User: What is the target, and where does the binder sit on it? These are the starting sequences.

Target: MDILSGIFHHGTIVDNLEDAMADITCATGVTWSPIRAFDPLRVWTPEGGRGEAWLRVAYSRPGPIRFELVETPKGTPYDVLRTGDNSHIGVWVDNVGDALDLLCAQGWQVLIAGASPRHRYGSMAYIRRENGPVIELVGKEIAPMLEEWWG

Starting binder: MIKLTLKLFQNLHLQMVDQNPDLKDSDYEDMVEAGEPNEAAQRVFSAILEFIRQMIGADDRDVILDVYDADGKLAYRGIRSKDGKVTVERF

The predicted pose of the binder on its target:
Amino acid sequence: MDILSGIFHHGTIVDNLEDAMADITCATGVTWSPIRAFDPLRVWTPEGGRGEAWLRVAYSRPGPIRFELVETPKGTPYDVLRTGDNSHIGVWVDNVGDALDLLCAQGWQVLIAGASPRHRYGSMAYIRRENGPVIELVGKEIAPMLEEWWG
Amino acid sequence: MIKLTLKLFQNLHLQMVDQNPDLKDSDYEDMVEAGEPNEAAQRVFSAILEFIRQMIGADDRDVILDVYDADGKLAYRGIRSKDGKVTVERF
Repeated sequence: MDILSGIFHHGTIVDNLEDAMADITCATGVTWSPIRAFDPLRVWTPEGGRGEAWLRVAYSRPGPIRFELVETPKGTPYDVLRTGDNSHIGVWVDNVGDALDLLCAQGWQVLIAGASPRHRYGSMAYIRRENGPVIELVGKEIAPMLEEWWG
Repeated sequence: MIKLTLKLFQNLHLQMVDQNPDLKDSDYEDMVEAGEPNEAAQRVFSAILEFIRQMIGADDRDVILDVYDADGKLAYRGIRSKDGKVTVERF
């Protein structure tokens, strides 16, 4: 599986979204998508099953590879992503469930997904190997929505 | 007005069923098997269109979602008006 060919974002959980956006613009010159709030985003985790998270999110402009910044309170399922430097790499896949069949057989563990395994994890999943980076698999069916959001 | 496209049997439908207590596993199958729009189609499209609205920020705009089958033929058109009303056409 050539997972790296689909890389499209580097994501980071931040304490203050607007401050992080301004700092990165100052350092790099990028601009930003509108901020979107997910209130709530419904997710699944292995430990807790169905859960909810609250996110404020922005993506940098232009692409093709973007920063993603996520502001989210502590105390939700998203806490599992607060590891290392609070970051992840986002990658496009054709089908999240099909990708996870292969990746889980290779020892990757699901941290959060858009749906339970019964529903093929939905359209996104965060995964990790022991001591490895966090990877977010995003189904390509989501791309038109992100492209509309990015402008 | 914003127009988006999906293909049938992509995982977004499964995510909606998994995450929405008003949907049943059979709703997607009931929608596909019917020759006319039905209540299952109404429920599935309402869930998908609400997710889309949230992601793209379409609070003050109409959204059209065209859904194509494996042969590339238009199968459904769902419309969410800015007042939240959802209609579904079957082709």

Model: The target is a VOC domain-containing protein from Novosphingobium. Its site includes a loop from Gly114 to Ser123, a helical stretch from Lys140 to Trp149, and the strand residues Arg36, Phe38, Arg42 and Arg50. The 91-residue minibinder meets it mainly through helices 1 and 3. All structures and binding outcomes here are computed, not measured.

User: In binder helix 1, Leu12 rests against the target's Ile142 and Met145, and its backbone hydrogen-bonds to Ser123. Would the L12Y variant lose grip?

Model: Yes, its predicted grip loosens greatly. Tyr12 touches the target's Glu141, Ile142 and Met145, but the Ser123 bond disappears, as do bonds from binder Asn11 to target Asn95 and Arg120. The larger ring probably unsettles the helix.

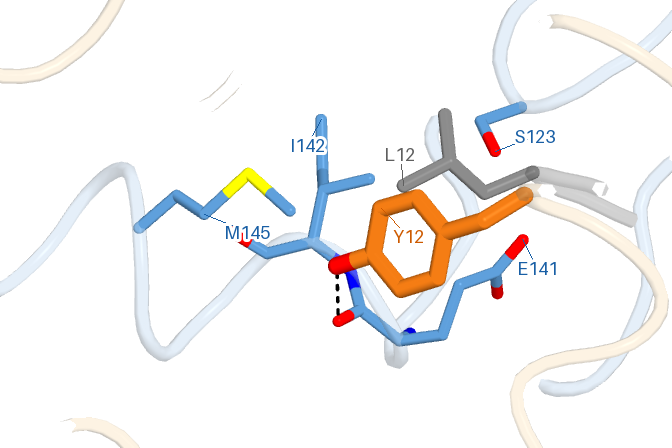
L12Y, with the old side chain in gray, the new one in orange, and target Ser123, Glu141, Ile142 and Met145 in blue. The close-ups each come from a single predicted structure, whose polar contacts are dashed; the text follows the consensus of the predictions, so the two can differ.

User: Binder Asp18, also in helix 1, lies against target Ala115 and hydrogen-bonds to Ser116, His119 and, through its backbone, Arg50. Explain briefly how D18V changes binding.

Model: It severely erodes predicted binding, and the variant cannot be placed reliably on the target. A likely reason is that valine's side chain cannot accept the loop's hydrogen bonds.

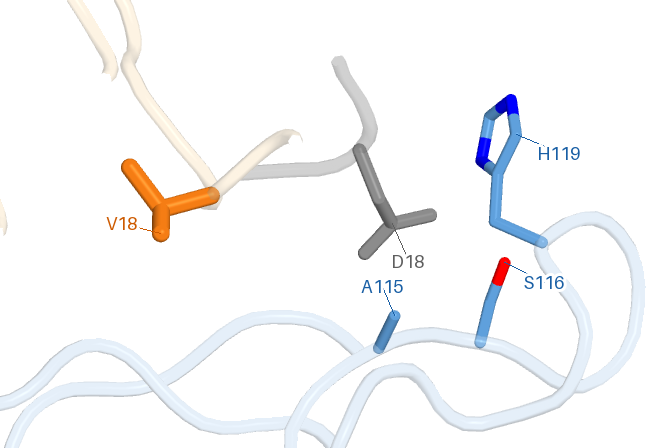
D18V laid onto the parent's pose, beside target Ala115, Ser116 and His119.

User: True or false: L12Q, replacing the leucine beside target Ile142 and Met145, makes a weaker binder.

Model: True, it is predicted to be far weaker. No dependable bound arrangement emerges. Glutamine's polar amide presumably suits those hydrophobic neighbors poorly.

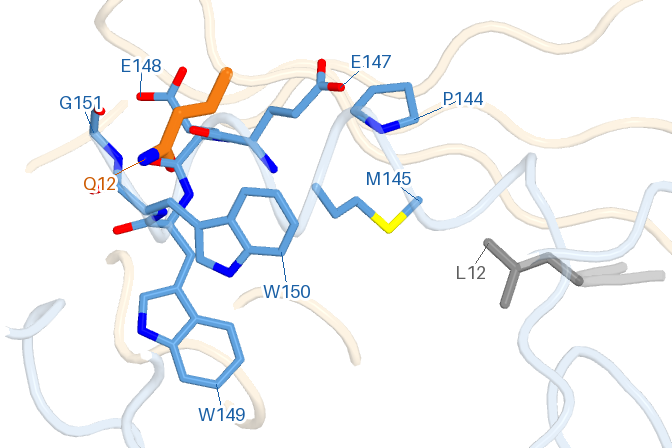
L12Q laid onto the parent's pose, with target residues Pro144 through Gly151.

User: Leu14 in binder helix 1 leans on target His119 and Arg120. Which direction does affinity move with L14K?

Model: Steeply downward, in the prediction. Lys14 keeps the target's His119 but loses Arg120, and binder Asn11 loses its bonds to that loop's backbone. Leucine's shape may matter here, and a positive charge near arginine could add repulsion.

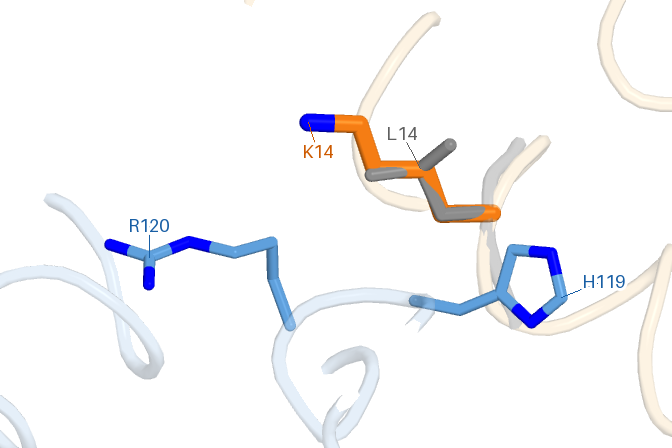
L14K beside target His119 and Arg120.

User: Next door, binder Gln15 touches target Gly114 and hydrogen-bonds to the Ser123 backbone. Would Q15T loosen the grip?

Model: Yes, the modelled grip loosens. Thr15 retains the bond to target Ser123 but loses Gly114, and new contacts elsewhere do not compensate. Threonine may be too short to fill the space.

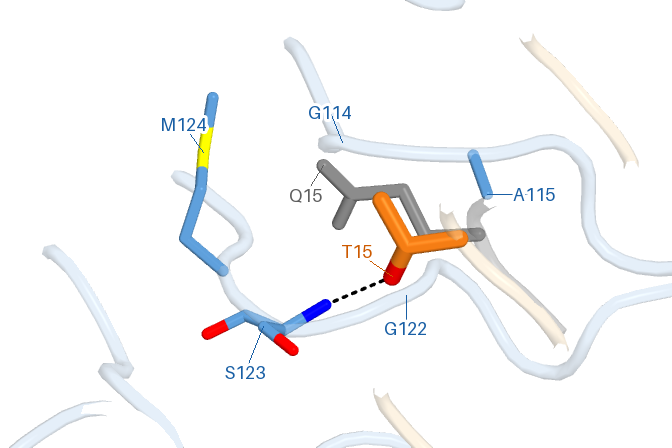
Q15T among target Gly114, Ala115, Gly122 and Ser123.

User: How does D18T change binding, given the aspartate's bonds to target Ser116, His119 and Arg50?

Model: It erodes computed binding. Thr18 rests against the target's Arg42 and Ala115, with none of those bonds left. Together with valine, this suggests that the loop favors a carboxylate, which can accept several hydrogen bonds at once.

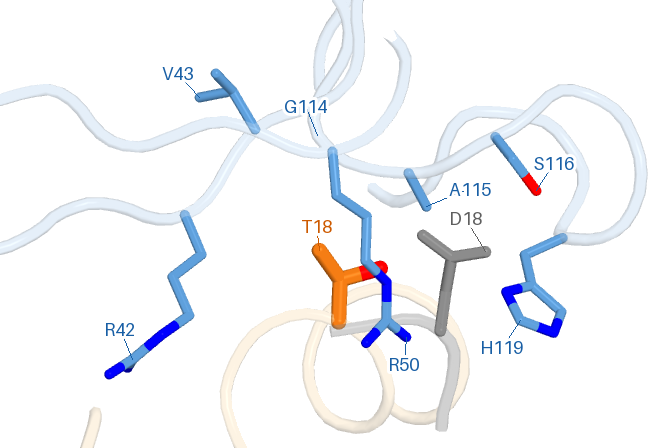
D18T near target Arg42, Arg50, Ala115, Ser116 and His119.

User: Ile2, in the binder's first strand, contacts target Glu148. True or false: I2E weakens binding.

Model: True, binding is expected to weaken. Glu2 finds no lasting partner, and binder Leu4 loses target Pro144. Repulsion between the glutamates may push the strand away.

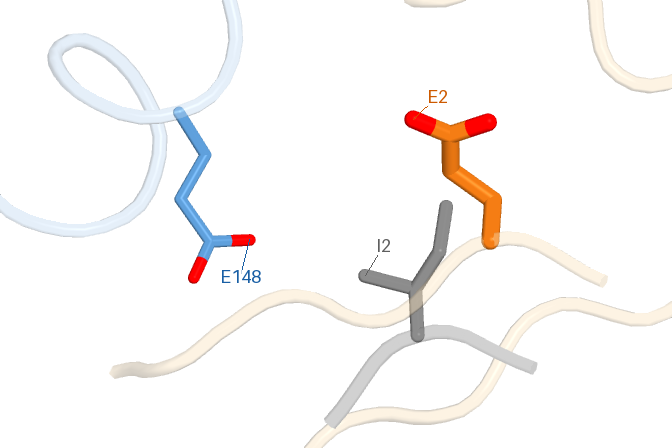
I2E beside target Glu148.

User: Arg61, in a binder loop, only grazes target Glu148. Which way does affinity move with R61Y?

Model: Upward, by prediction, so this variant replaces the starting design as the parent. Tyr61 also just brushes target Glu148. Binder Asn11 gains a bond to the target's Asp94 backbone and contact with Glu141, while losing its bonds to Arg120 and Gly122. The local contacts do not explain the gain.

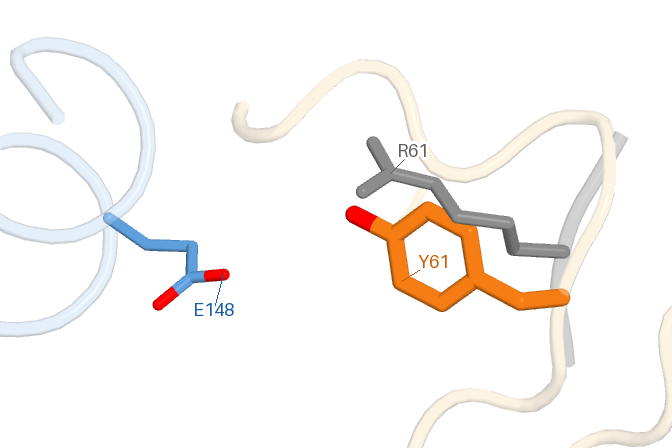
R61Y near target Glu148.

User: In this parent, Leu12 sits only lightly against target Ser123, Glu141, Ile142 and Met145. Would an L12A variant lose grip?

Model: Yes, its computed grip loosens sharply. Ala12 retains only a faint contact with target Glu141, and binder Asp18 and Gln19 lose bonds to target Arg50 and Gly114, respectively. With tyrosine and glutamine also faring badly, the position seems to need a medium-sized hydrophobic side chain.

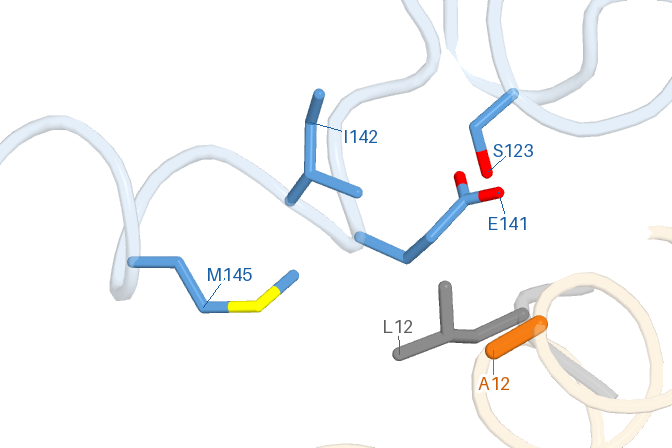
L12A facing target Ser123, Glu141, Ile142 and Met145.

User: Explain what L14F does to binding, as it replaces the leucine against target His119 and Arg120.

Model: It is predicted to erode binding heavily. Like lysine, Phe14 holds the target's His119 and loses Arg120. Since phenylalanine is uncharged, leucine's fit is a likelier common explanation than charge.

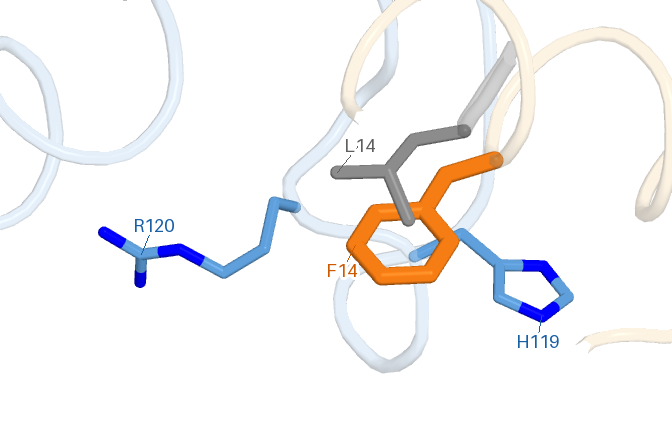
L14F beside target His119 and Arg120.

User: Gln19 in binder helix 1 lies against target Arg42 and hydrogen-bonds to the backbones of Arg42 and Gly114. True or false: Q19L makes a weaker binder.

Model: True, it becomes much weaker in the prediction. Leu19 still touches target Arg42 but makes neither bond. This spot, with its arginine and available backbone groups, probably prefers a polar side chain.

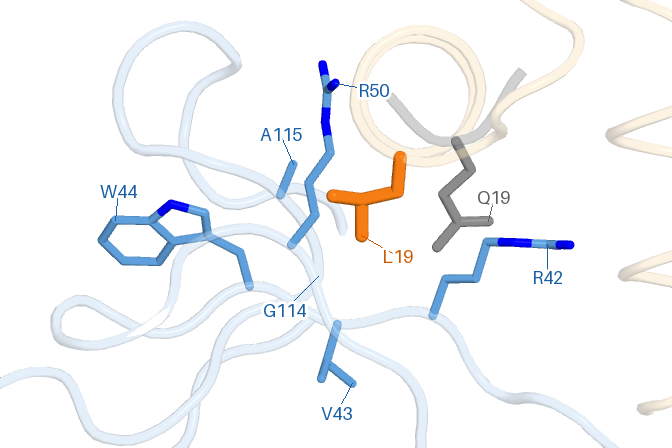
Q19L near target Arg42, Val43, Arg50 and Gly114.

User: In binder helix 3, Ile56 contacts target Met145 and Glu148, and its backbone bonds to Arg36. Where does affinity go with I56M?

Model: Nowhere much; predicted affinity stays about level, and the parent is kept. Met56 loses the target's Met145 but retains Glu148 and the Arg36 bond. That bond uses the binder's backbone, which may explain the tolerance.

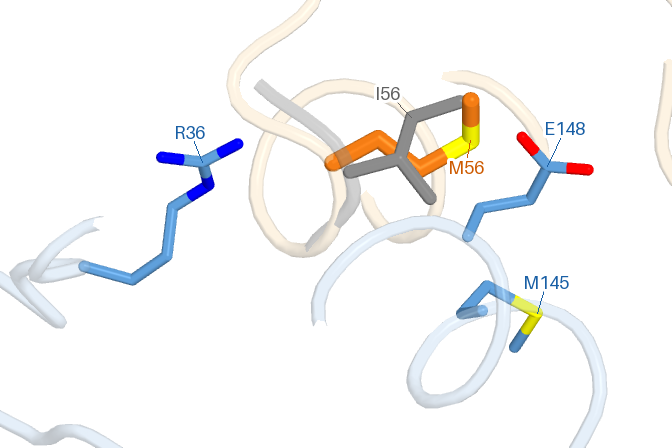
I56M with target Arg36, Met145 and Glu148.

User: Binder Gln15 now nestles against target Gly114, Gly122 and Ser123, bonding to the Ser123 backbone. If Q15H were made, would it lose grip?

Model: No, its predicted grip tightens, and the new parent carries both R61Y and Q15H. His15 keeps the same partners and bond, while binder Leu14 loses target His119, so contacts alone do not explain the gain. Perhaps histidine offers the reach threonine lacked, with less flexibility than glutamine.

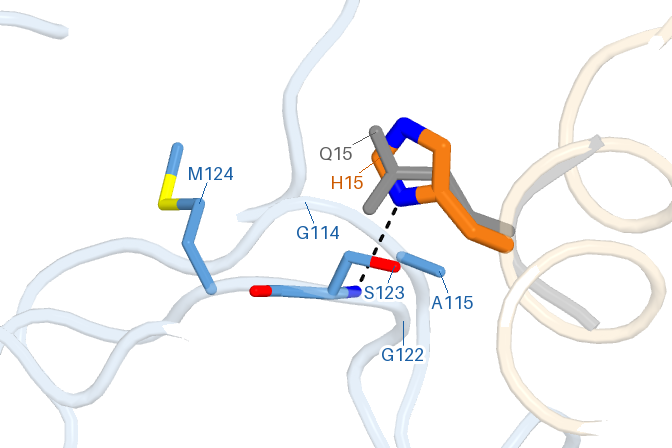
Q15H among target Gly114, Ala115, Gly122 and Ser123.

User: In this parent, Gln19 simply rests against target Arg42. How does Q19W change binding?

Model: It greatly erodes modelled binding. Yet Trp19 touches the target's Arg42, Val43 and Arg50 and bonds to the Gly114 backbone. Farther off, binder Ile2 loses target Pro144 and Met145. Both leucine and tryptophan may be too hydrophobic here, and the bulky ring could disturb how the binder sits.

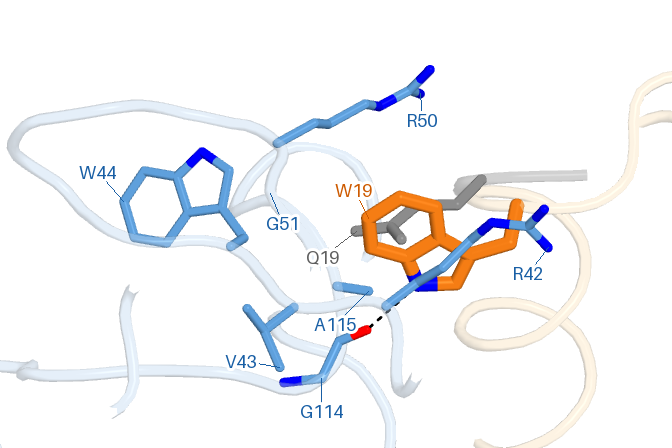
Q19W near target Arg42, Val43, Arg50 and Gly114.

User: Binder His15 contacts target Gly114, Gly122 and Ser123, with a bond to the Ser123 backbone. True or false: H15F weakens binding.

Model: True, it is expected to be far weaker. Phe15 only skims target Ser123, and the binder shifts position. Phenylalanine lacks the hydrogen-bonding ability that glutamine, threonine and histidine share, which suggests that a ring alone is not enough.

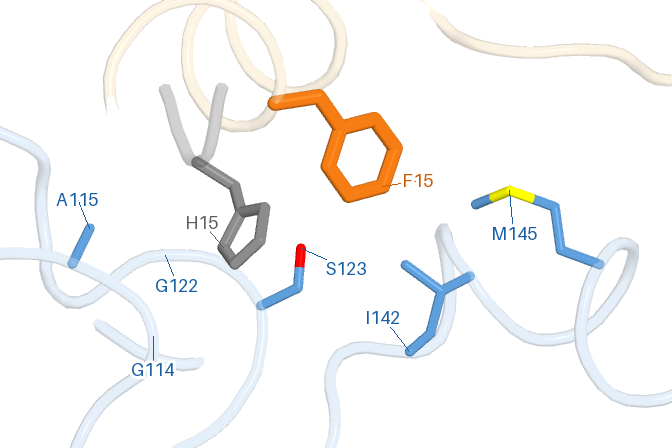
H15F with target Gly114, Gly122, Ser123, Ile142 and Met145.

User: Which design comes out best overall?

Model: The one carrying R61Y and Q15H. It is predicted to bind far better than the start, and its interface is modelled with confidence.

Final binder: MIKLTLKLFQNLHLHMVDQNPDLKDSDYEDMVEAGEPNEAAQRVFSAILEFIRQMIGADDYDVILDVYDADGKLAYRGIRSKDGKVTVERF

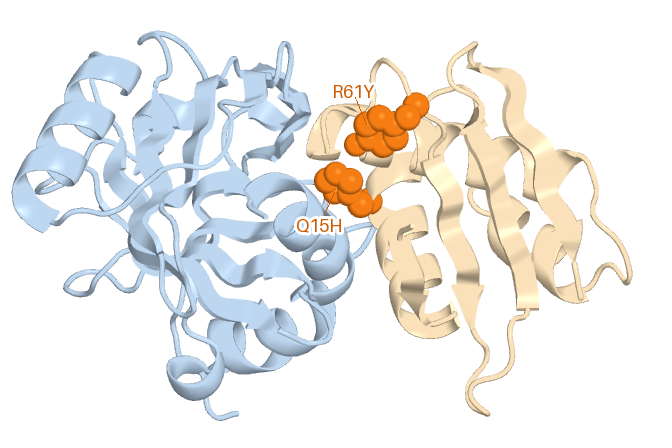
The final complex, with the target in pale blue, the binder in pale orange, and the R61Y and Q15H side chains as orange spheres.

User: What does this target want from a binder?

Model: The predictions favor a closely fitted helix 1. On the binder, that means leucine at 12 and 14, a hydrogen-bonding side chain with enough reach at 15, preferably histidine, aspartate at 18 for target Ser116 and His119, and polar glutamine at 19 beside target Arg42.

In the final model, binder Phe51, Ile52, Met55 and Ile56 cover the hydrophobic patch around target Met145, binder Asn11 bonds to target Asp94, Asn95 and Glu141, and binder Asp25 forms a salt bridge with target Arg118. Of these binder positions, only 56 is varied, and it tolerates methionine. Tyrosine is favored at binder position 61, for unclear reasons.

The predictions argue against glutamate at binder position 2, resizing Leu12 or making it polar, lysine or phenylalanine at 14, threonine or phenylalanine at 15, removing the carboxylate at 18, and hydrophobic replacements at 19, even one that adds contacts.